A tyrosine on a β-strand, with a leucine and a glutamate nearby, marks the site considered here on LptC, the periplasmic protein of the lipopolysaccharide export ABC transporter from Colwelliaceae. The binder is a nanobody. Every structure and every change in binding below comes from computation, not measurement.

Target sequence: MSKVFSKYIIAIYFYVGLVASATGHTYFFGVSDLNVNPKTQRIEIIHQYTGHDIENAIAEGKQIHFSAEHKNYDLYIQQYFEQQFTLTQNKIKVPLNWLGFEVISGKIIAYQESTQQTFLSQMVVKNAILTDTYPKQVNTVNFQGVDLQGKAFFGSLTFDHRSKEEKITSQLVHE

Starting nanobody: DVQLQASGGGSVQAGGSLRLSCVASQNIFSSVAAGWYRQVPGSQRERVALIFGDNINYAGSVEGRFTISRDNAKNSIYLQMNNLKPEDSAVYYCRALRGRSYWGQGTQVTVSS

Predicted complex (target, then binder):
Amino acid sequence: MSKVFSKYIIAIYFYVGLVASATGHTYFFGVSDLNVNPKTQRIEIIHQYTGHDIENAIAEGKQIHFSAEHKNYDLYIQQYFEQQFTLTQNKIKVPLNWLGFEVISGKIIAYQESTQQTFLSQMVVKNAILTDTYPKQVNTVNFQGVDLQGKAFFGSLTFDHRSKEEKITSQLVHE
Amino acid sequence: DVQLQASGGGSVQAGGSLRLSCVASQNIFSSVAAGWYRQVPGSQRERVALIFGDNINYAGSVEGRFTISRDNAKNSIYLQMNNLKPEDSAVYYCRALRGRSYWGQGTQVTVSS
Repeated sequence: MSKVFSKYIIAIYFYVGLVASATGHTYFFGVSDLNVNPKTQRIEIIHQYTGHDIENAIAEGKQIHFSAEHKNYDLYIQQYFEQQFTLTQNKIKVPLNWLGFEVISGKIIAYQESTQQTFLSQMVVKNAILTDTYPKQVNTVNFQGVDLQGKAFFGSLTFDHRSKEEKITSQLVHE
Repeated sequence: DVQLQASGGGSVQAGGSLRLSCVASQNIFSSVAAGWYRQVPGSQRERVALIFGDNINYAGSVEGRFTISRDNAKNSIYLQMNNLKPEDSAVYYCRALRGRSYWGQGTQVTVSS
């Protein structure tokens, strides 16, 4: 999954027919993984989204031309993820550190970490990434951790333009 | 103020092994995304391997031959490179992602056929 070539997306725009005929860009899925680090008890977050879709969403929202050559490329990518993905617990926003991102094989892979120790249980996740720009976008948030008793819990949440907030509940704790 | 020091490069014949080390000036690697990148003159840097928490990712060209590891007690990450090929010749850089990128100075790897 992580080996999508970044040049593939550039080639789509410069050669006729071969990439367009593949129809590989007609699927609109994004994935975020939330893992509680057992040593720090901080939430580690990895986002994986189609790079050109993120760029297009930023371009549309700001009414600009936006590509990797833009002087604020890194900043606008950061701001977009920070605006569209948030965690809330007990009605208080969980602070997230932006660690950075990479563009690999046409995907943006972005990294965040919570600033403090926290639990995933009862966390409200907002994920609106790409859902306003692409009504067909479906995002999955996978979560994994262990509780203080050492029991593993994990599960997933699904988001789209109609359901941008979901809550992690104890009923997802198993295995 | 984080400084990264890469070392362990050198010359080796094809099929050989090298181990790269990257030492941080502070205890940083336990809570960052960190990895190894390489660059041949005239090309963009490419990611070779990355570690973030329990997630490890390798470039397809090195998977099965290279292993990234982390030793938080020594503030270090490593790249074990086995079965080296001439196309692995490059300057290797370590990187830590924490709000911005921190880069090591690079260490040259040269693989002769």

Residues are numbered sequentially along each chain, not by an antibody scheme. That tyrosine is the target's Tyr111, and the binder's Ala33, Leu50 and Phe52 rest against it. The binder's Arg47 and Arg95 form salt bridges with target Glu102, which also takes a hydrogen bond from binder Tyr37. Each design swaps residues in the baseline, meaning the best binder so far.

## Design 1: positions 31, 52 and 99

Within the binder, S31G, F52M and G99Y together decrease the predicted affinity for the target. In the baseline, Ser31 in CDR1 only grazes the target, while Phe52 in CDR2 lies against target Glu44, Ile46, Leu99 and Tyr111. Gly99 in CDR3 makes a backbone hydrogen bond with target Trp98.

The variant has no reliable pose, so its contacts are unknown. Flexible methionine may replace a flat ring poorly, or tyrosine may crowd the backbone pairing. The starting binder remains the baseline.

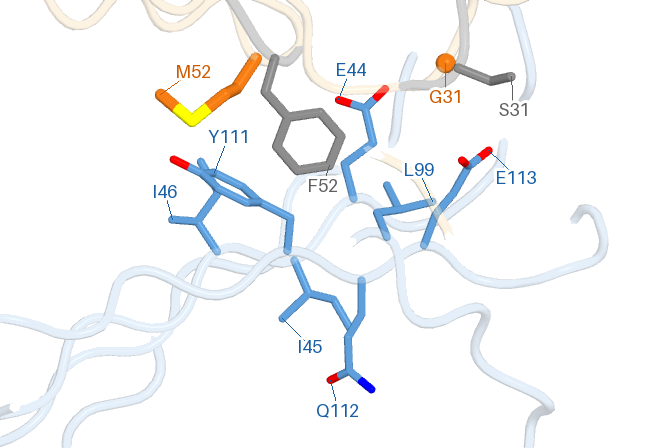
F52M and S31G, overlaid on the baseline pose near target Ile46, Leu99 and Tyr111, with old side chains gray, new ones orange and target residues blue. Throughout, dashed lines are the polar contacts of just the one model drawn; only those that persist from model to model count as bonds in the text.

## Design 2: positions 33 and 52

The binder receives A33P and F52L, and the predicted outcome is a steep decline in binding. Both original residues touch target Tyr111, and the variant cannot be placed with confidence. Leucine keeps position 52 hydrophobic but lacks the broad ring, while proline constrains the backbone and removes its amide hydrogen. Either could disturb the fit, and neither is kept.

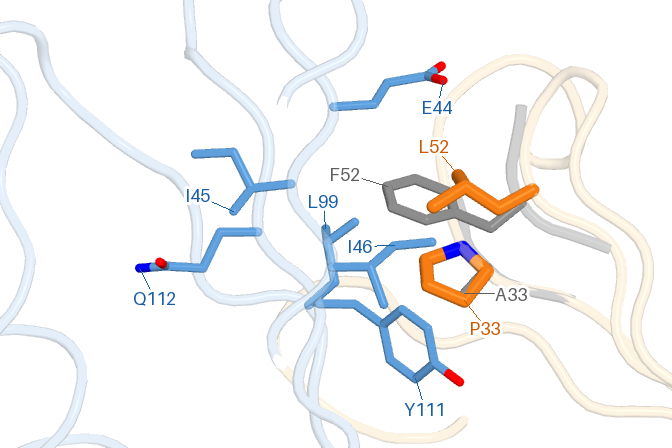
F52L and A33P, overlaid on the baseline pose beside target Ile46, Leu99 and Tyr111.

## Design 3: positions 53 and 100

With G53E and R100Y, predicted binding goes down sharply. The binder's Gly53 only brushes target Glu44, and its Arg100 hardly reaches target Leu99. No dependable pose emerges, but a new glutamate near Glu44 could bring like charges together. The tyrosine's share in the loss is unknown, and both swaps are dropped.

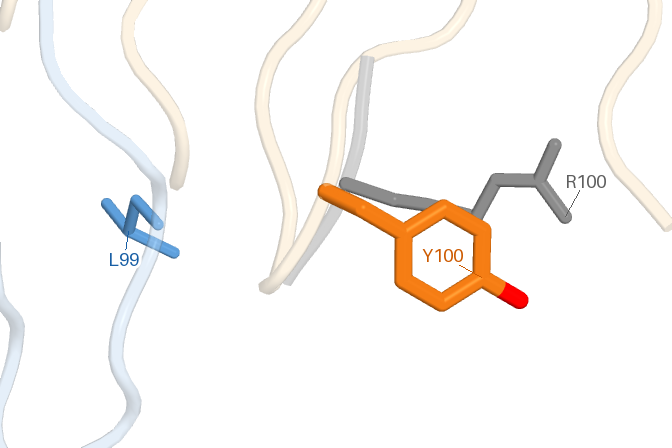
R100Y, overlaid on the baseline pose next to target Leu99.

## Design 4: positions 50 and 53

The L50Y and G53D swaps greatly decrease the binder's computed affinity, leaving its placement uncertain. Tyrosine brings a ring and a hydroxyl to the spot where Leu50 meets target Tyr111, and a buried hydroxyl is costly without a partner. Aspartate again puts an acid near target Glu44. Both explanations are tentative, and the baseline stands.

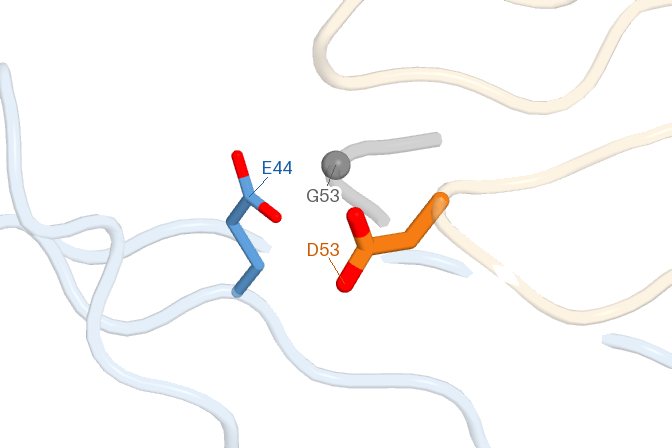
G53D shown with target Glu44.

## Design 5: positions 31 and 98

S31D and R98K are made in the binder, and the modelled result is a large decline, with no trustworthy pose. Ser31 lightly touches target Leu99 and Glu113, so aspartate might be repelled by the latter. Arg98 skims target Trp98 and Leu99, and lysine preserves its charge. Such faint contacts do not explain so large a loss. The pair is discarded.

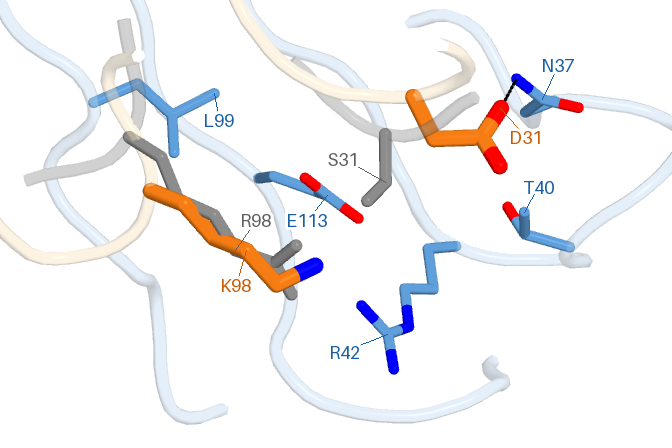
S31D and R98K with target residues including Arg42, Leu99 and Glu113.

## Design 6: positions 30 and 33

For S30L with A33D, binding is predicted to fall a long way. The binder's Ser30 has no lasting contact, whereas Ala33 sits against target Tyr111. Pressing a carboxylate onto that ring would strip away water with little in return. This makes A33D the likelier cause, though the variant offers no firm pose to check. Neither swap carries forward.

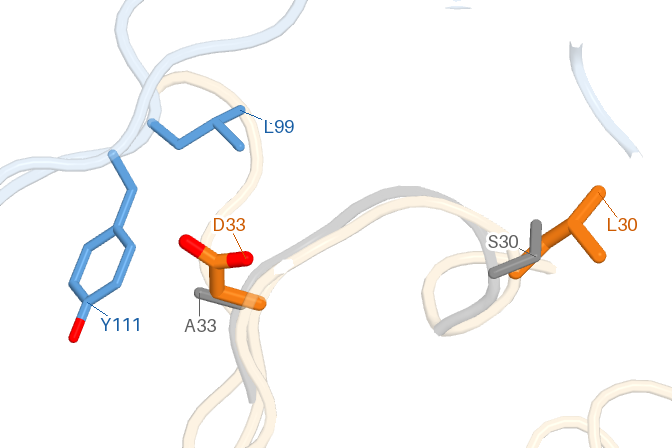
A33D and S30L, overlaid on the baseline pose near target Leu99 and Tyr111.

## Design 7: positions 53 and 57

Within CDR2, G53R and N57D strongly decrease the expected affinity, and the pose is again unresolved. The binder's Asn57 has no steady partner to lose. Arginine at 53 might seem a good match for target Glu44, yet this design fares badly, like those with acids there. Limited room, or a backbone shape that needs glycine, would fit these results better than charge alone. The baseline is unchanged.

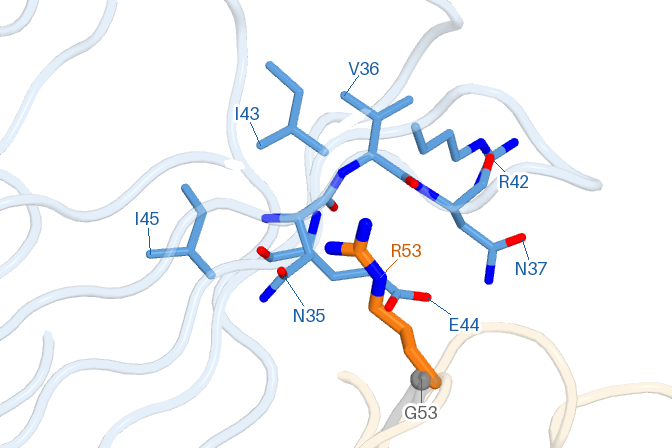
G53R, overlaid on the baseline pose among target Asn35, Asn37, Arg42 and Glu44.

## Design 8: positions 31, 50 and 97

The binder takes S31M, L50F and L97F, and the predicted outcome is a large improvement. In CDR3, Leu97 touches only target Leu99, but Phe97 extends across Leu99, Gly100, Glu102 and Tyr111. A target glycine leaves open space above a strand, which a flat ring is well suited to cover.

Phe50 keeps the contact with target Tyr111, and Met31 only grazes target Arg42 and Glu113. The binder's Arg47 loses its packing against Glu102 but retains the salt bridge. Phe97 looks like the main contributor, although it is not tested alone. All three swaps enter the new baseline.

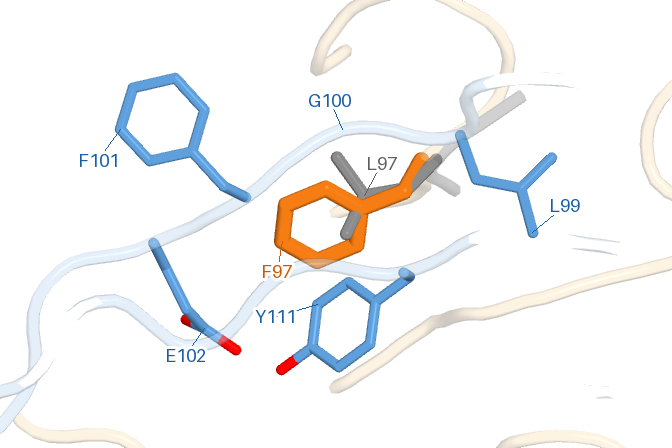
L97F beside target Leu99, Gly100, Glu102 and Tyr111.

## Design 9: positions 95 and 97

With R95K and F97Y, computed binding drops steeply and no convincing pose remains. Lysine keeps the charge that Arg95 offers target Glu102, but it is shorter and lacks arginine's flat, forked hydrogen-bonding group. Tyrosine adds a hydroxyl to a ring already in close contact with the target. Either small difference might spoil a precise fit, so the baseline keeps Arg95 and Phe97.

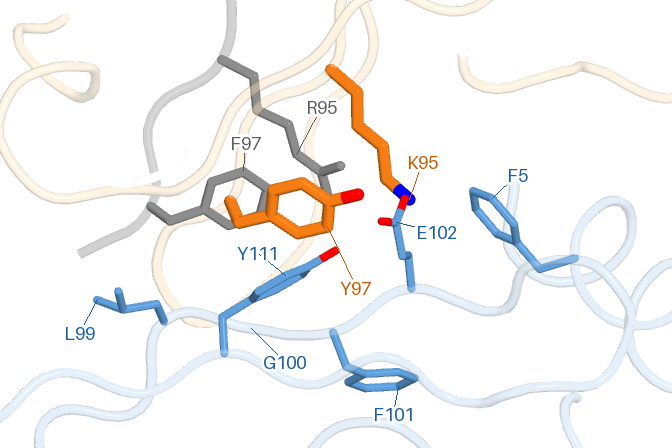
F97Y and R95K with target Leu99, Gly100, Glu102 and Tyr111.

## Design 10: positions 50, 97 and 99

Together, F50L, F97P and G99Q greatly decrease the binder's predicted affinity. They remove both newly added rings and replace Gly99, whose backbone now pairs with target Trp98 and Leu99. The new contacts cannot be read reliably. Leucine at 50 is compatible with the starting pose, so suspicion falls more on proline, which cannot cover the same surface and may distort CDR3, and on glutamine. None is retained.

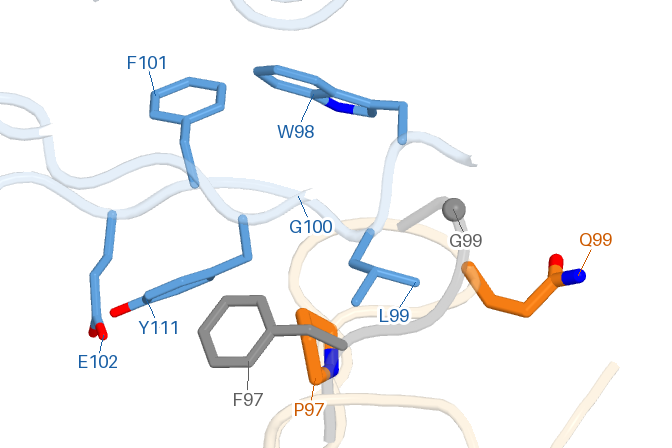
F97P and G99Q, overlaid on the baseline pose along target Trp98 to Glu102 and Tyr111.

## Design 11: positions 52 and 53

F52I and G53T are introduced, and the modelled outcome is a severe decline, without a credible pose. Both new side chains branch close to the backbone. Isoleucine probably cannot match the reach of Phe52, and threonine adds bulk where Gly53 just meets target Asn37 and Glu44. The baseline stays as it is.

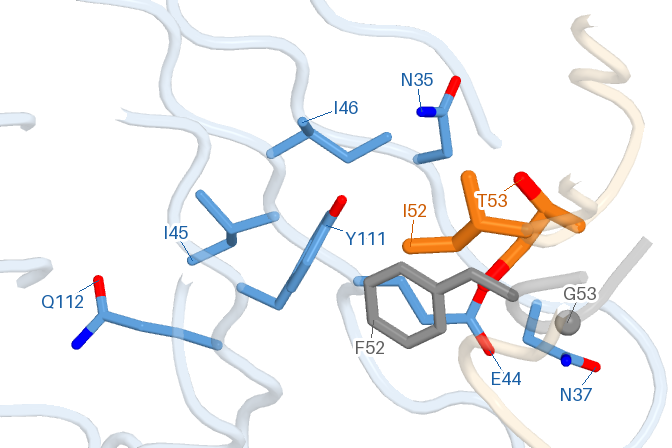
F52I and G53T among target Asn37, Glu44, Ile46 and Tyr111.

## Design 12: positions 31 and 54

For M31S with D54I, predicted binding goes up. Restoring Ser31 leaves only light contacts there. The binder's Asp54 has only a glancing touch on target Pro38 and Glu44, whereas Ile54 settles against Asn35, Asn37 and Pro38 and hydrogen-bonds to Glu44 through its backbone. Neighboring binder Asn55 gains a hydrogen bond to target Asn35.

Removing an acid near Glu44 while adding nonpolar surface plausibly lets CDR2 sit closer, though the serine may also contribute. Both swaps join the baseline.

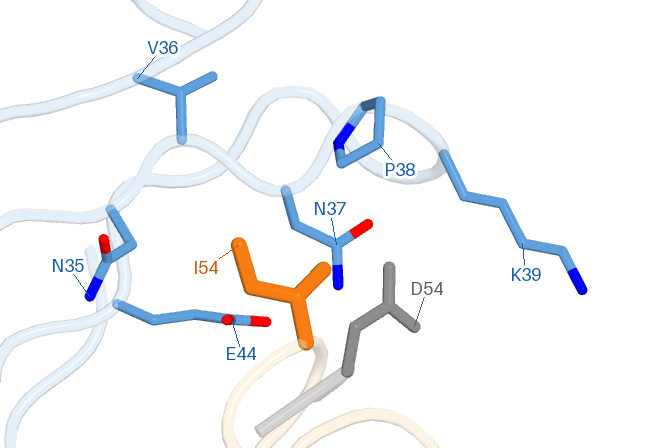
D54I beside target Asn35, Asn37, Pro38 and Glu44.

## Design 13: positions 31 and 57

Within the binder, S31F and N57F increase the computed affinity. Unlike Asn57, Phe57 reaches target Ile46, extending the hydrophobic contact begun by the binder's Phe52. Phe31 gives up the serine's faint contacts and makes no stable ones of its own. The contacts therefore point to position 57, although an indirect effect on CDR1 is possible. This design becomes the baseline.

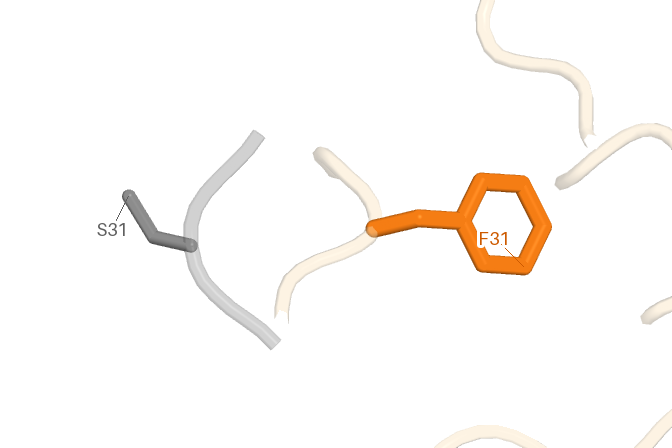
S31F, with the previous binder overlaid on the new pose and no target residue near enough to draw.

## Design 14: positions 32 and 99

V32L and G99D are made in the binder, and the predicted outcome is a decline. Val32 rests on target Leu99, but the longer Leu32 meets target Glu113 instead, a poorer partner for a hydrocarbon. Asp99 loses the glycine's backbone hydrogen bonds to target Trp98 and Leu99, and binder Arg98 loses its own to Leu99. CDR3 thus appears to loosen from the target strand, perhaps because the pairing needs glycine's flexibility. Neither swap is kept.

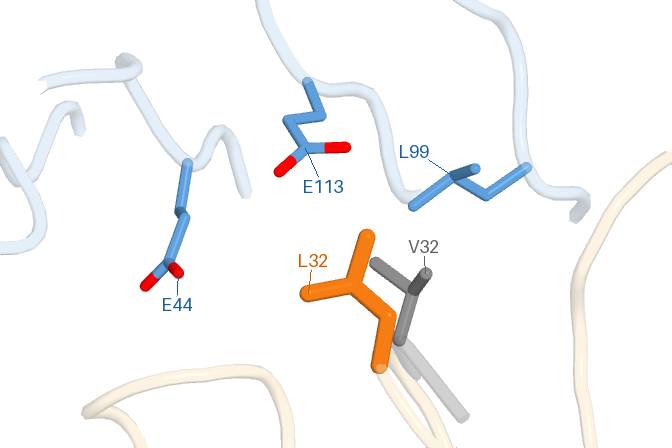
V32L with target Glu44, Leu99 and Glu113.

## Design 15: positions 50 and 52

With F50W and F52L, expected binding falls heavily, and the binder has no well-defined placement. Tryptophan may be too large where Phe50 meets target Tyr111. Leucine again removes the ring at 52, whose contacts now extend to target Glu113. The two effects cannot be separated, and the baseline holds.

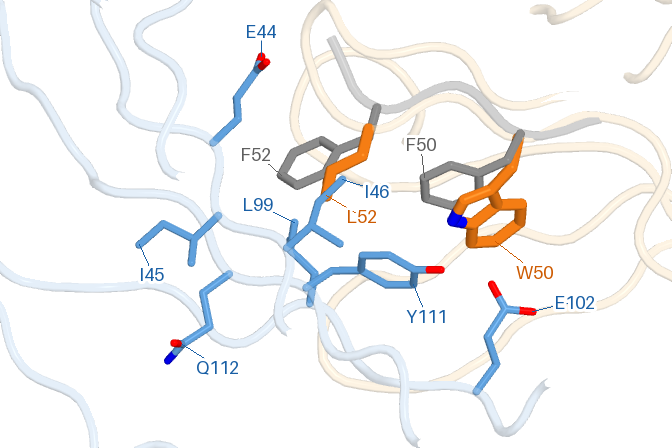
F52L and F50W, overlaid on the baseline pose near target Ile46, Leu99, Glu102 and Tyr111.

## What the target asks of a binder

The best binder is design 13, which carries S31F, L50F, D54I, N57F and L97F. It has a confidently modelled interface and is predicted to bind far better than the start.

Final nanobody: DVQLQASGGGSVQAGGSLRLSCVASQNIFSFVAAGWYRQVPGSQRERVAFIFGINIFYAGSVEGRFTISRDNAKNSIYLQMNNLKPEDSAVYYCRAFRGRSYWGQGTQVTVSS

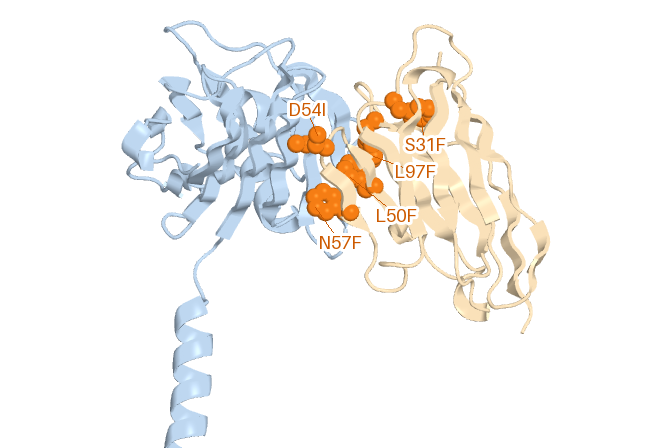
The final complex, with the target pale blue, the binder pale orange and side chains that differ from the start as orange spheres.

The predictions favor phenylalanines at binder positions 50, 52 and 97 around target Tyr111, with Val32 helping to cover target Leu99. At the edge of that patch, they favor hydrophobic side chains: Ile54 against target Asn35 and Asn37, and Phe57 against target Ile46. Binder position 31 accepts quite different residues and carries little of the interface.

The favored polar contacts come from the binder's Tyr37, Arg47 and Arg95 at target Glu102, its Asn55 at target Asn35 and Glu44, and the backbone of its Arg98 and Gly99 along target Trp98 and Leu99.

Every design that replaces the binder's Ala33, Phe52, Gly53, Arg95 or Gly99 is predicted to bind worse, though always with other swaps present. The computed results argue against crowding those glycines, trading the central rings for aliphatic side chains, adding hydroxyls or extra bulk to those rings, and placing acids against the target's glutamates or hydrophobic surface.